# Editing a minibinder against a bacterial glyoxalase-family protein

The target was a bacterial member of the glyoxalase/bleomycin resistance/extradiol dioxygenase family, possibly a single domain of a larger protein.

Target sequence: MVTSRQVNMIDFVEFPVRSLEDLAASKAFFAQVFDWPYQDWGDDYADTVHSGLASGLNADSAHRSEQPLVVVFVSDLPAARRRVLAAGGSITREIFAFPGGQRFHFREPGGNELAVWSECQAD

The starting point was a 63-residue helical minibinder: MSEEERERRFVRQLAEAFGLPLDDEIIEIGIKIYPELRTGPFKHDVKIAARALLDEYLAERRQ

Co-folded model of the target and the binder:
């Protein structure tokens, strides 16, 4: 199991699922095929740290992405946002905080949406 | 499902996720954490957020 987070590397992948029924089906599928054990959170989300790269399944229609969402870890989130814009990307979700970190979403010139997160920064 | 049932489920999920006993301390902390995480855009951040809050509340109780 990879336990160390690396700056500028993919840290997590979140797969959208269309319903609670599909969530149950996808959990069963990945457990059967790859032996991934899932931890449930509420009734609409589950994750696993045992997929090599940690991954989750999100059935929350209000917040899930439309496509698999790659999440990159960085040390300086405002700097990453500036670099995304400078390189021709666009922000699809502005920086927001959560306990233990902060995140934003962007679309790169090839059309893929990604997320970027960092641990909390002291102000 | 009632909000109380969702809260109890979250507390059990929290204890399971981190291998914790479901004792009075963990139940009380889980009840405090639940409203901070029950909605919003935290899905793929939920484990990080839960760990951060759990550590914070445990430290406060054990001073």
């Amino acid at each position: 199991m990879v336990t160390s987070r690396q700056v500028n590397m993919i840290d997590f992948v979140e797969f959208p699922v269309r319903s609670l029924e599909d969530l149950a089906a996808s959990k069963a599928f990945f457990a059967q095929v790859f032996d991934w054990p899932y931890q449930d959170w509420g009734d609409d989300y589950a994750d696993t740290v045992h997929s090599g790269l940690a991954s989750g399944l999100n059935a929350d229609s209000a917040h899930r992405s439309e496509q698999p969402l790659v999440v990159v870890f960085v040390s300086d989130l405002p700097a990453a946002r500036r670099r995304v814009l400078a390189a021709g990307g666009s922000i699809t979700r502005e920086i927001f905080a959560f306990p233990g970190g902060q995140r934003f979403h962007f679309r790169e010139p090839g059309g893929n949406e990604l997320a970027v997160w960092s641990e909390c920064q002291a102000d | 499902m009632s909000e109380e049932e969702r809260e109890r489920r979250f507390v059990r999920q929290l204890a399971e996720a981190f291998g914790l006993p479901l004792d009075d301390e963990i139940i009380e902390i889980g009840i405090k954490i639940y409203p901070e995480l029950r909605t919003g855009p935290f899905k793929h951040d939920v484990k990080i957020a839960a760990r951060a809050l759990l550590d914070e509340y445990l430290a406060e109780r054990r001073q």

The site on the target combined strands and loops. It offered aromatic surfaces at Phe12, Trp41, Tyr45, Phe98 and Trp117, acidic groups such as Asp43 and Asp47, and a positive charge at Arg103. The binder faced it with helix 1, helix 3 and the loop leading into helix 3.

All structures here were computed, and every verdict on binding is a prediction from a modeled interface, not a measurement. A script chose the edits, always applying them to the best design so far.

## 1. K43H and H44E

With K43H and H44E, predicted binding fell sharply. The binder's Lys43 had paired with the target's Asp44 and rested against Tyr45, Asn58 and Asp60; histidine kept only Tyr45. Glutamate at position 44 still met the target's Phe12 but lost the hydrogen bonds to Glu14 and Arg103. The loop had shed polar contacts without replacing them.

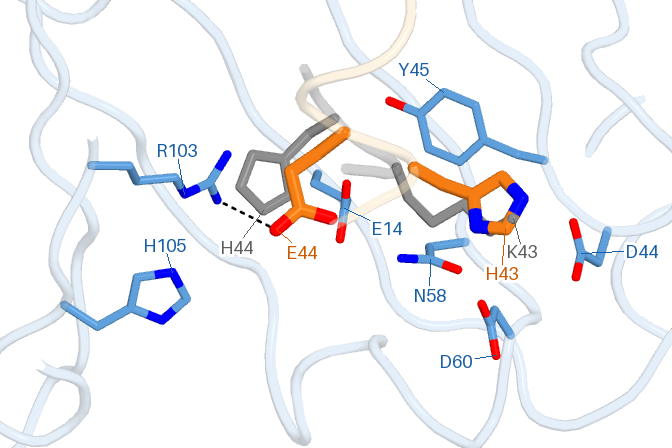
H44E and K43H near the target's Glu14, Asp44, Tyr45 and Arg103, with old side chains gray, new ones orange and target residues blue. The close-ups each come from a single predicted structure, whose polar contacts are dashed; a bond that most other predictions lack is treated as absent in the text.

## 2. A17S and K43M

After A17S and K43M, the computed affinity was much lower. Serine stayed against the target's Trp41 but lost alanine's backbone hydrogen bond to Gln39. Uncharged methionine lay against Trp41 and Tyr45, giving up the salt bridge to Asp44. Either edit could have been responsible.

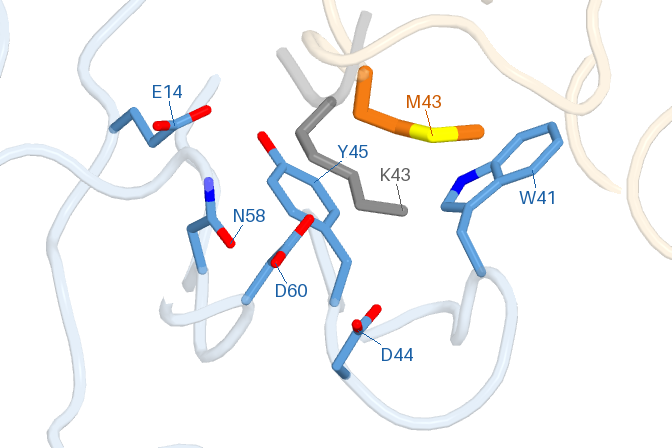
K43M beside the target's Trp41, Asp44, Tyr45 and Asp60.

## 3. Q13D and I48L

Q13D with I48L appeared to compromise binding in the model. Aspartate preserved glutamine's hydrogen bonds but put a negative charge near the target's Asp40. Leucine retained the target's Phe98 and Trp117 while losing Gly100, perhaps because it branches farther from the backbone than isoleucine does.

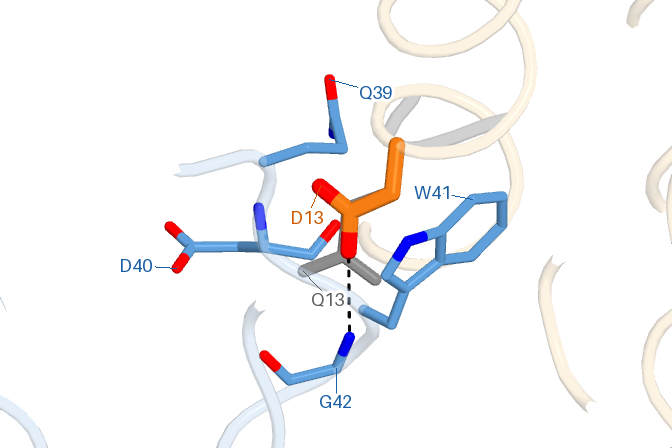
Q13D beside the target's Gln39, Asp40, Trp41 and Gly42.

## 4. Q13K and K43W

With Q13K and K43W in place, predicted binding was far weaker than for the best design so far. The mutant could not be placed reliably on the target, so its contacts were unknown. It had traded away the glutamine lying along the target's Gln39 to Gly42 and put a bulky ring into the binder's loop.

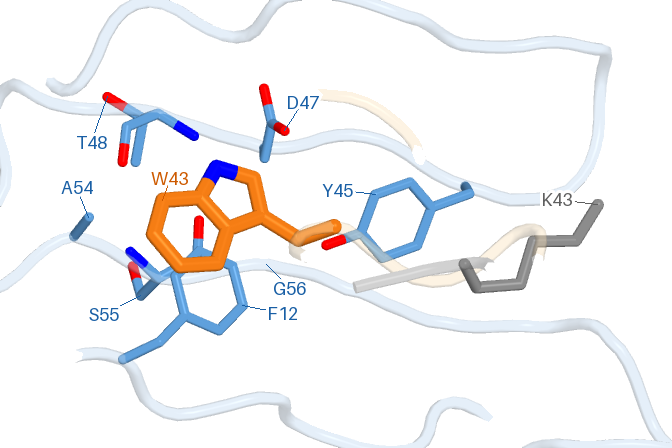
K43W, laid onto the earlier design's pose, near the target's Phe12, Tyr45 and Asp47.

## 5. Q13N, L14Q and F18L

Q13N, L14Q and F18L greatly worsened the predicted affinity, leaving no dependable model of the complex. All three original residues had touched the target's Trp41, though Leu14 only grazed it. Smaller or more polar side chains may have covered that ring less well.

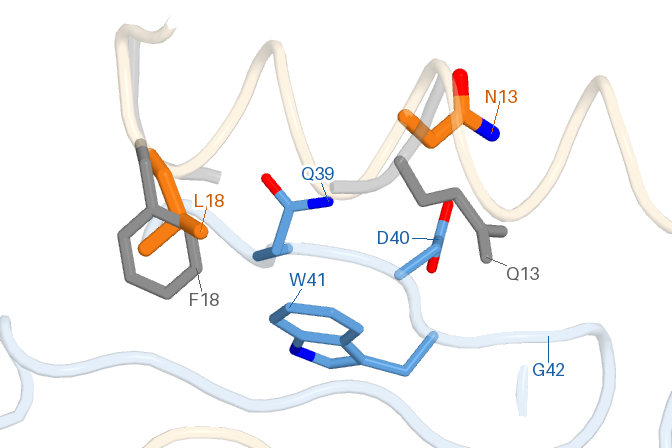
Q13N and F18L, laid onto the earlier design's pose, near the target's Gln39 and Trp41.

## 6. H44D and I48W

H44D and I48W brought a large predicted loss of affinity, and the binder's position became uncertain. Aspartate might have been repelled by the target's Glu14, while tryptophan might have overfilled the space by the target's Phe98 and Trp117.

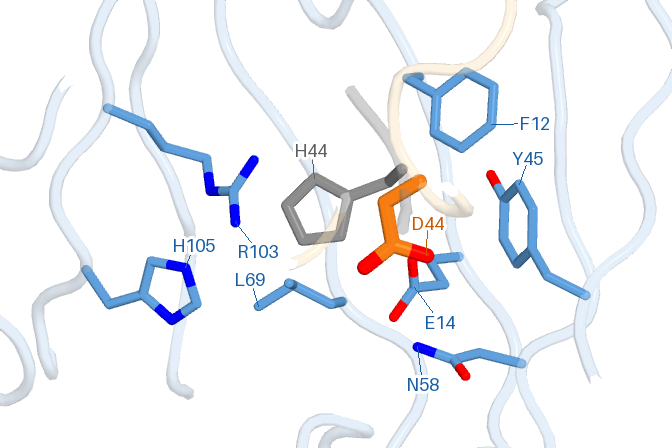
H44D, laid onto the earlier design's pose, near the target's Phe12, Glu14 and Arg103.

## 7. R9V, H44E and I48K

Modeled binding was reduced after R9V, H44E and I48K. Valine lost arginine's salt bridge to the target's Asp43, although the binder's Arg6 took it over. The new glutamate paired with the target's Arg103 but also sat close to the like charge of Glu14. Lysine brought a charge to the target's aromatic Phe98 and Trp117 and missed Gly100.

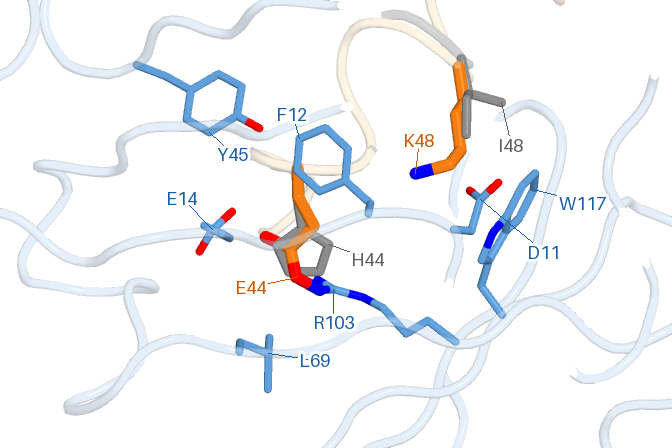
H44E and I48K among the target's Phe12, Glu14, Arg103 and Trp117.

## 8. Q13K, P41D and K43F

After Q13K, P41D and K43F, the expected affinity was far lower, with no trustworthy binding geometry. The binder's Pro41 had leaned on the target's Phe96, a surface that charged aspartate would probably suit less well. Phenylalanine also could not supply lysine's salt bridge.

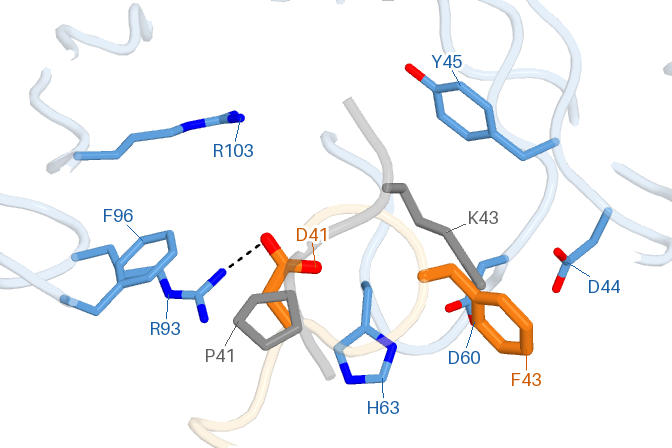
K43F and P41D near the target's Asp44, Tyr45, Asp60 and Phe96.

## 9. R9Q, L37Y and A52D

R9Q, L37Y and A52D appeared to damage binding severely, and the prediction settled on no clear arrangement. The edits removed the charge facing the target's Asp43 and added one where alanine had met the target's nonpolar Pro99. The binder's Leu37 had made no lasting target contact, so any effect there may have involved the binder's own fold.

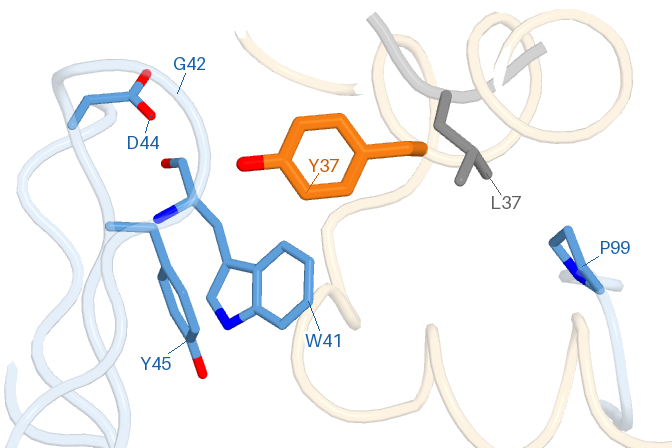
L37Y with the target's Trp41, Tyr45 and Pro99.

## 10. G40N, I48M and L53A

With G40N, I48M and L53A, computed binding was much weaker than for the best design so far. The complex was too uncertain to inspect. The binder's Ile48 and Leu53 had together covered the target's Phe98 to Gly100, and flexible methionine and short alanine may have loosened that fit. Gly40 had only brushed the target.

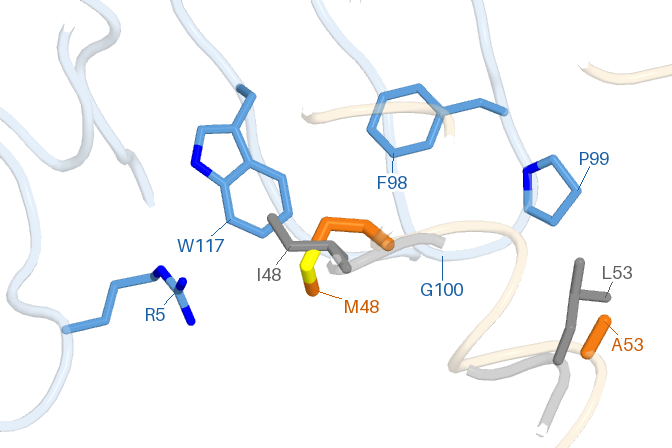
I48M and L53A near the target's Phe98, Pro99, Gly100 and Trp117.

## 11. L14A, D45G and K47H

L14A, D45G and K47H worsened the predicted affinity considerably. Alanine touched the target's Trp41, and histidine added a hydrogen bond to its Asp47. Glycine, however, erased the salt bridge to the target's Arg103 and most of the contact with Phe98. Being flexible, it may also have destabilized the start of helix 3.

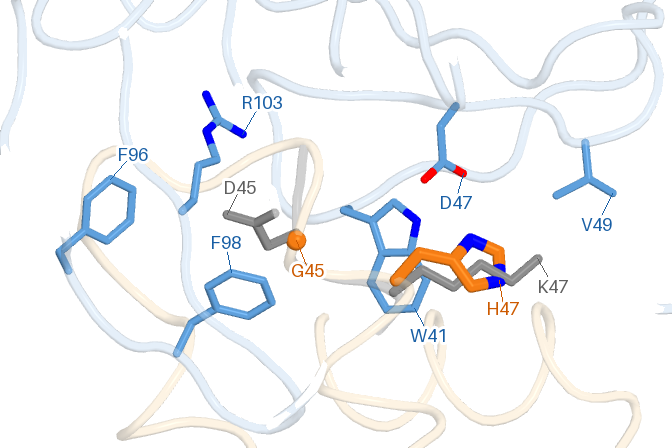
K47H and D45G near the target's Trp41, Asp47, Phe98 and Arg103.

## 12. A17K and D45S

A17K and D45S gave a steep loss in predicted affinity and no credible docked structure. The binder's Ala17 had sat against the target's Gln39 and Trp41, where lysine may have lacked room. Serine had no charge to offer the target's Arg103.

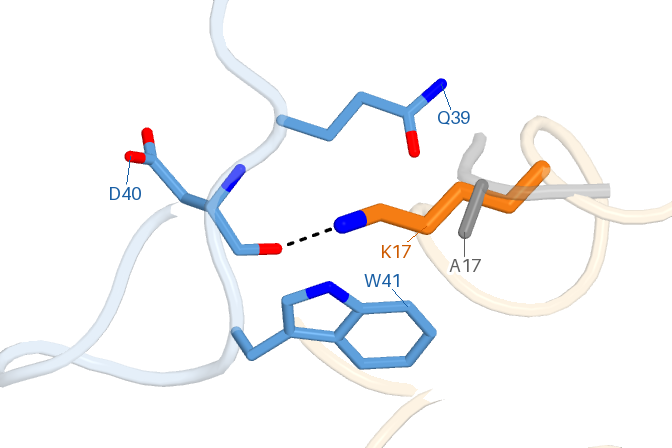
A17K beside the target's Gln39, Asp40 and Trp41.

## 13. V46I and K47R

Predicted binding improved after V46I and K47R. Isoleucine kept valine's contacts with the target's Trp41 and Tyr45 while adding a little nonpolar bulk. Lysine had only rested on Trp41; arginine also reached the target's Val49 and formed a salt bridge with Asp47.

Arginine's flat, charged tip suits an aromatic ring beside an acid, which plausibly helped, though the two edits were never separated. Both were carried forward, and this mutant replaced the starting design as the best design so far.

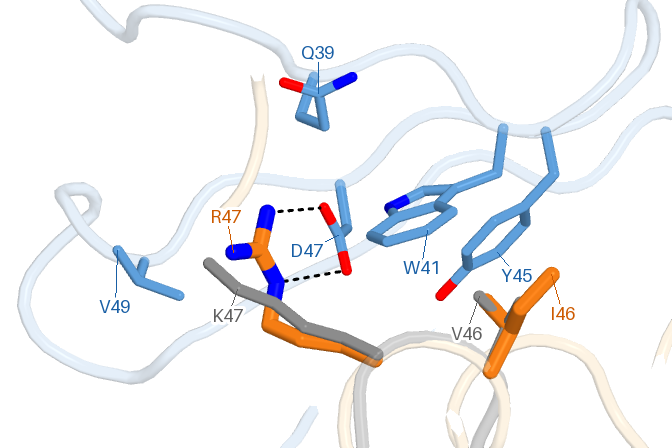
K47R and V46I beside the target's Trp41, Tyr45, Asp47 and Val49.

## 14. F42Y, I46G and R47N

After F42Y, I46G and R47N, the modeled affinity was far lower, and the binder had no well-defined placement. Glycine removed the side chain covering the target's Trp41 and Tyr45, and asparagine could not form a salt bridge with Asp47. Tyrosine added a hydroxyl to a ring that had nestled among the target's His63, Phe96 and Arg103.

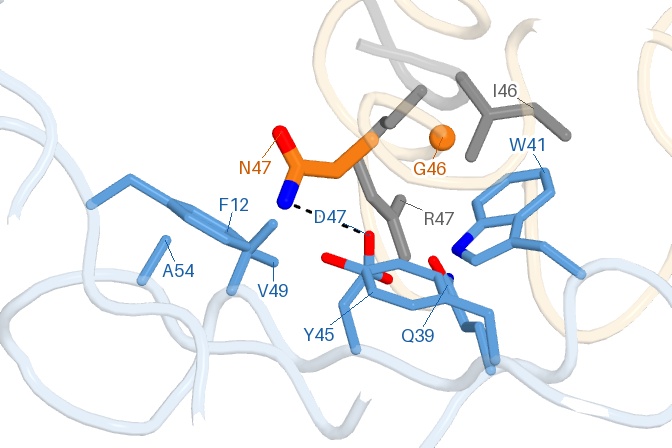
R47N and I46G near the target's Trp41, Tyr45, Asp47 and Val49.

## 15. F42Y, K43G and H44A

F42Y, K43G and H44A together were predicted to boost binding. Tyrosine touched only the target's His63, and glycine gave up lysine's salt bridges to Asp44 and Asp60. Alanine lost the target's Val71 and Arg103 but kept Phe12 and the backbone hydrogen bond to Glu14, adding another to Tyr45.

The side-chain losses did not explain the gain. Possibly a slimmer, more flexible loop let the backbone settle against the target's strands, which the larger replacements at positions 43 and 44 had not achieved. All three edits were carried forward into the new best design so far.

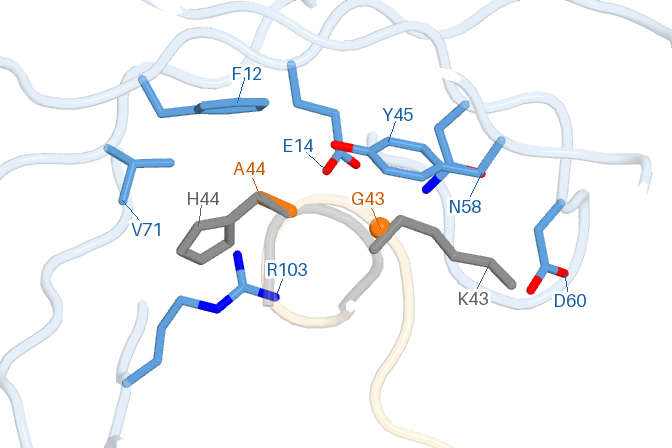
H44A and K43G near the target's Phe12, Glu14, Tyr45 and Arg103.

## 16. Q13K, L14F and A44H

With Q13K, L14F and A44H, predicted binding was weaker than for the best design so far. Lysine gained a salt bridge to the target's Asp40 but lost Trp41 and the hydrogen bond to Gly42, while phenylalanine merely skimmed Gln39. Histidine kept alanine's backbone bonds and reached the target's Val71 and Trp117. These additions evidently did not offset the losses.

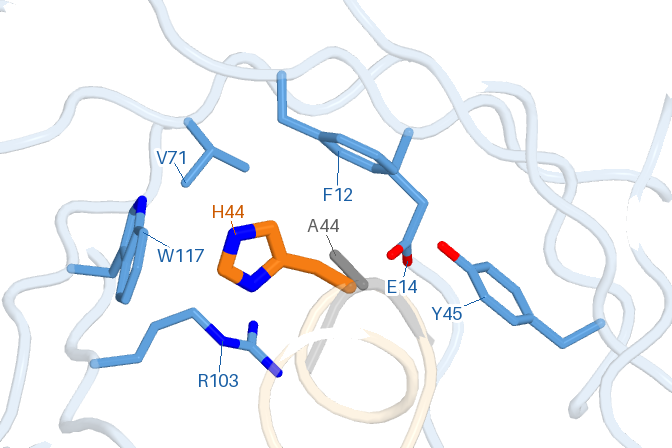
A44H among the target's Phe12, Glu14, Tyr45, Val71 and Trp117.

## 17. Q13D and A49Q

Q13D and A49Q made the computed affinity much worse. Aspartate held its hydrogen bonds but no longer lay against the target's Asp40, consistent with charge repulsion. Glutamine extended alanine's contact from the target's Pro99 to Phe98. Elsewhere, the binder's Phe18 left the target's Trp41 and its Ala44 lost the backbone bond to Tyr45, suggesting a wider shift.

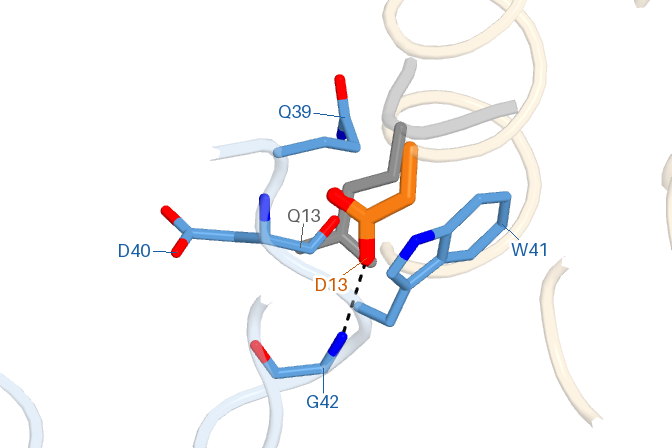
Q13D next to the target's Gln39, Asp40, Trp41 and Gly42.

## 18. R38K and D45Q

R38K and D45Q produced a predicted loss of affinity. Neither residue at position 38 engaged the target consistently. Glutamine touched the target's Phe98, Arg103 and Trp117 but could not make aspartate's salt bridge to Arg103, the likelier cause of the decline.

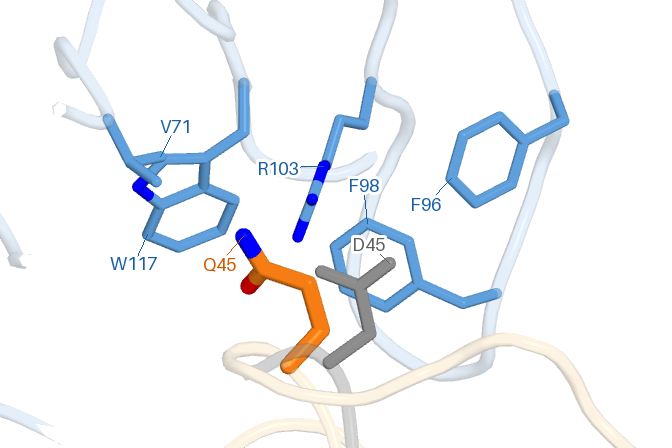
D45Q near the target's Phe98, Arg103 and Trp117.

## 19. R38K, D45Q and A49Q

Expected binding was reduced after R38K, D45Q and A49Q. This time lysine paired with the target's Asp44, and the binder's Gln49 touched Phe98 as well as Pro99. Its Gln45 hydrogen-bonded to the target's Tyr45 and Arg103, apparently an inadequate substitute for the charged pair.

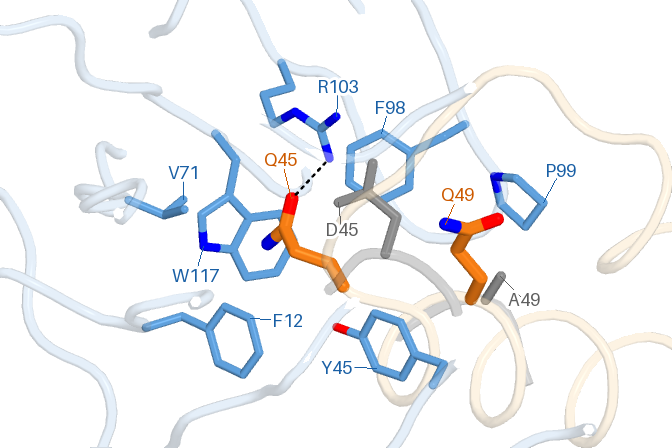
D45Q and A49Q near the target's Tyr45, Phe98, Pro99 and Arg103.

## What this target wants

The best design overall was mutant 15, carrying F42Y, K43G, H44A, V46I and K47R. It was predicted to bind far better than the starting design, through a confidently modeled interface.

Final sequence: MSEEERERRFVRQLAEAFGLPLDDEIIEIGIKIYPELRTGPYGADIRIAARALLDEYLAERRQ

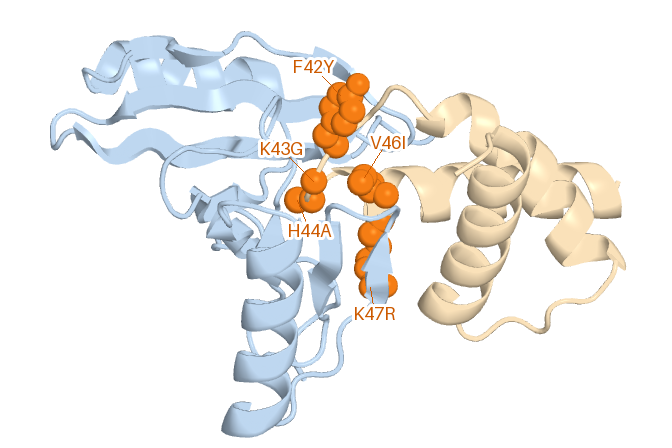
The final complex, with the target pale blue, the binder pale orange and side chains that differ from the start as orange spheres.

Because edits always came in groups, preferences at single positions remained inferences. The predictions favored surrounding the target's Trp41 with the binder's Gln13, Ala17, Phe18, Ile46, Arg47 and Ala50. Position 13 did best as glutamine, position 17 as a small nonpolar residue and position 46 as a branched hydrophobic one.

They also favored two charged pairs on helix 3: the binder's Asp45 with the target's Arg103, and the binder's Arg47 with the target's Asp47. Nonpolar Ile48, Ala49 and Leu53 on the binder covered the target's Phe98 to Gly100, with Ile48 also reaching Trp117. In the binder's loop, the preferred combination was Tyr42 followed by small residues, Gly43 and Ala44, with the backbone at position 44 bonding to the target's Glu14 and Tyr45.

The predictions argued against acids at binder positions 13 and 44, near the target's Asp40 and Glu14, and against aromatic rings at position 43. Every mutant that neutralized the binder's Asp45 or replaced its Gln13 or Ile48 was predicted to bind less well, even when it picked up new contacts.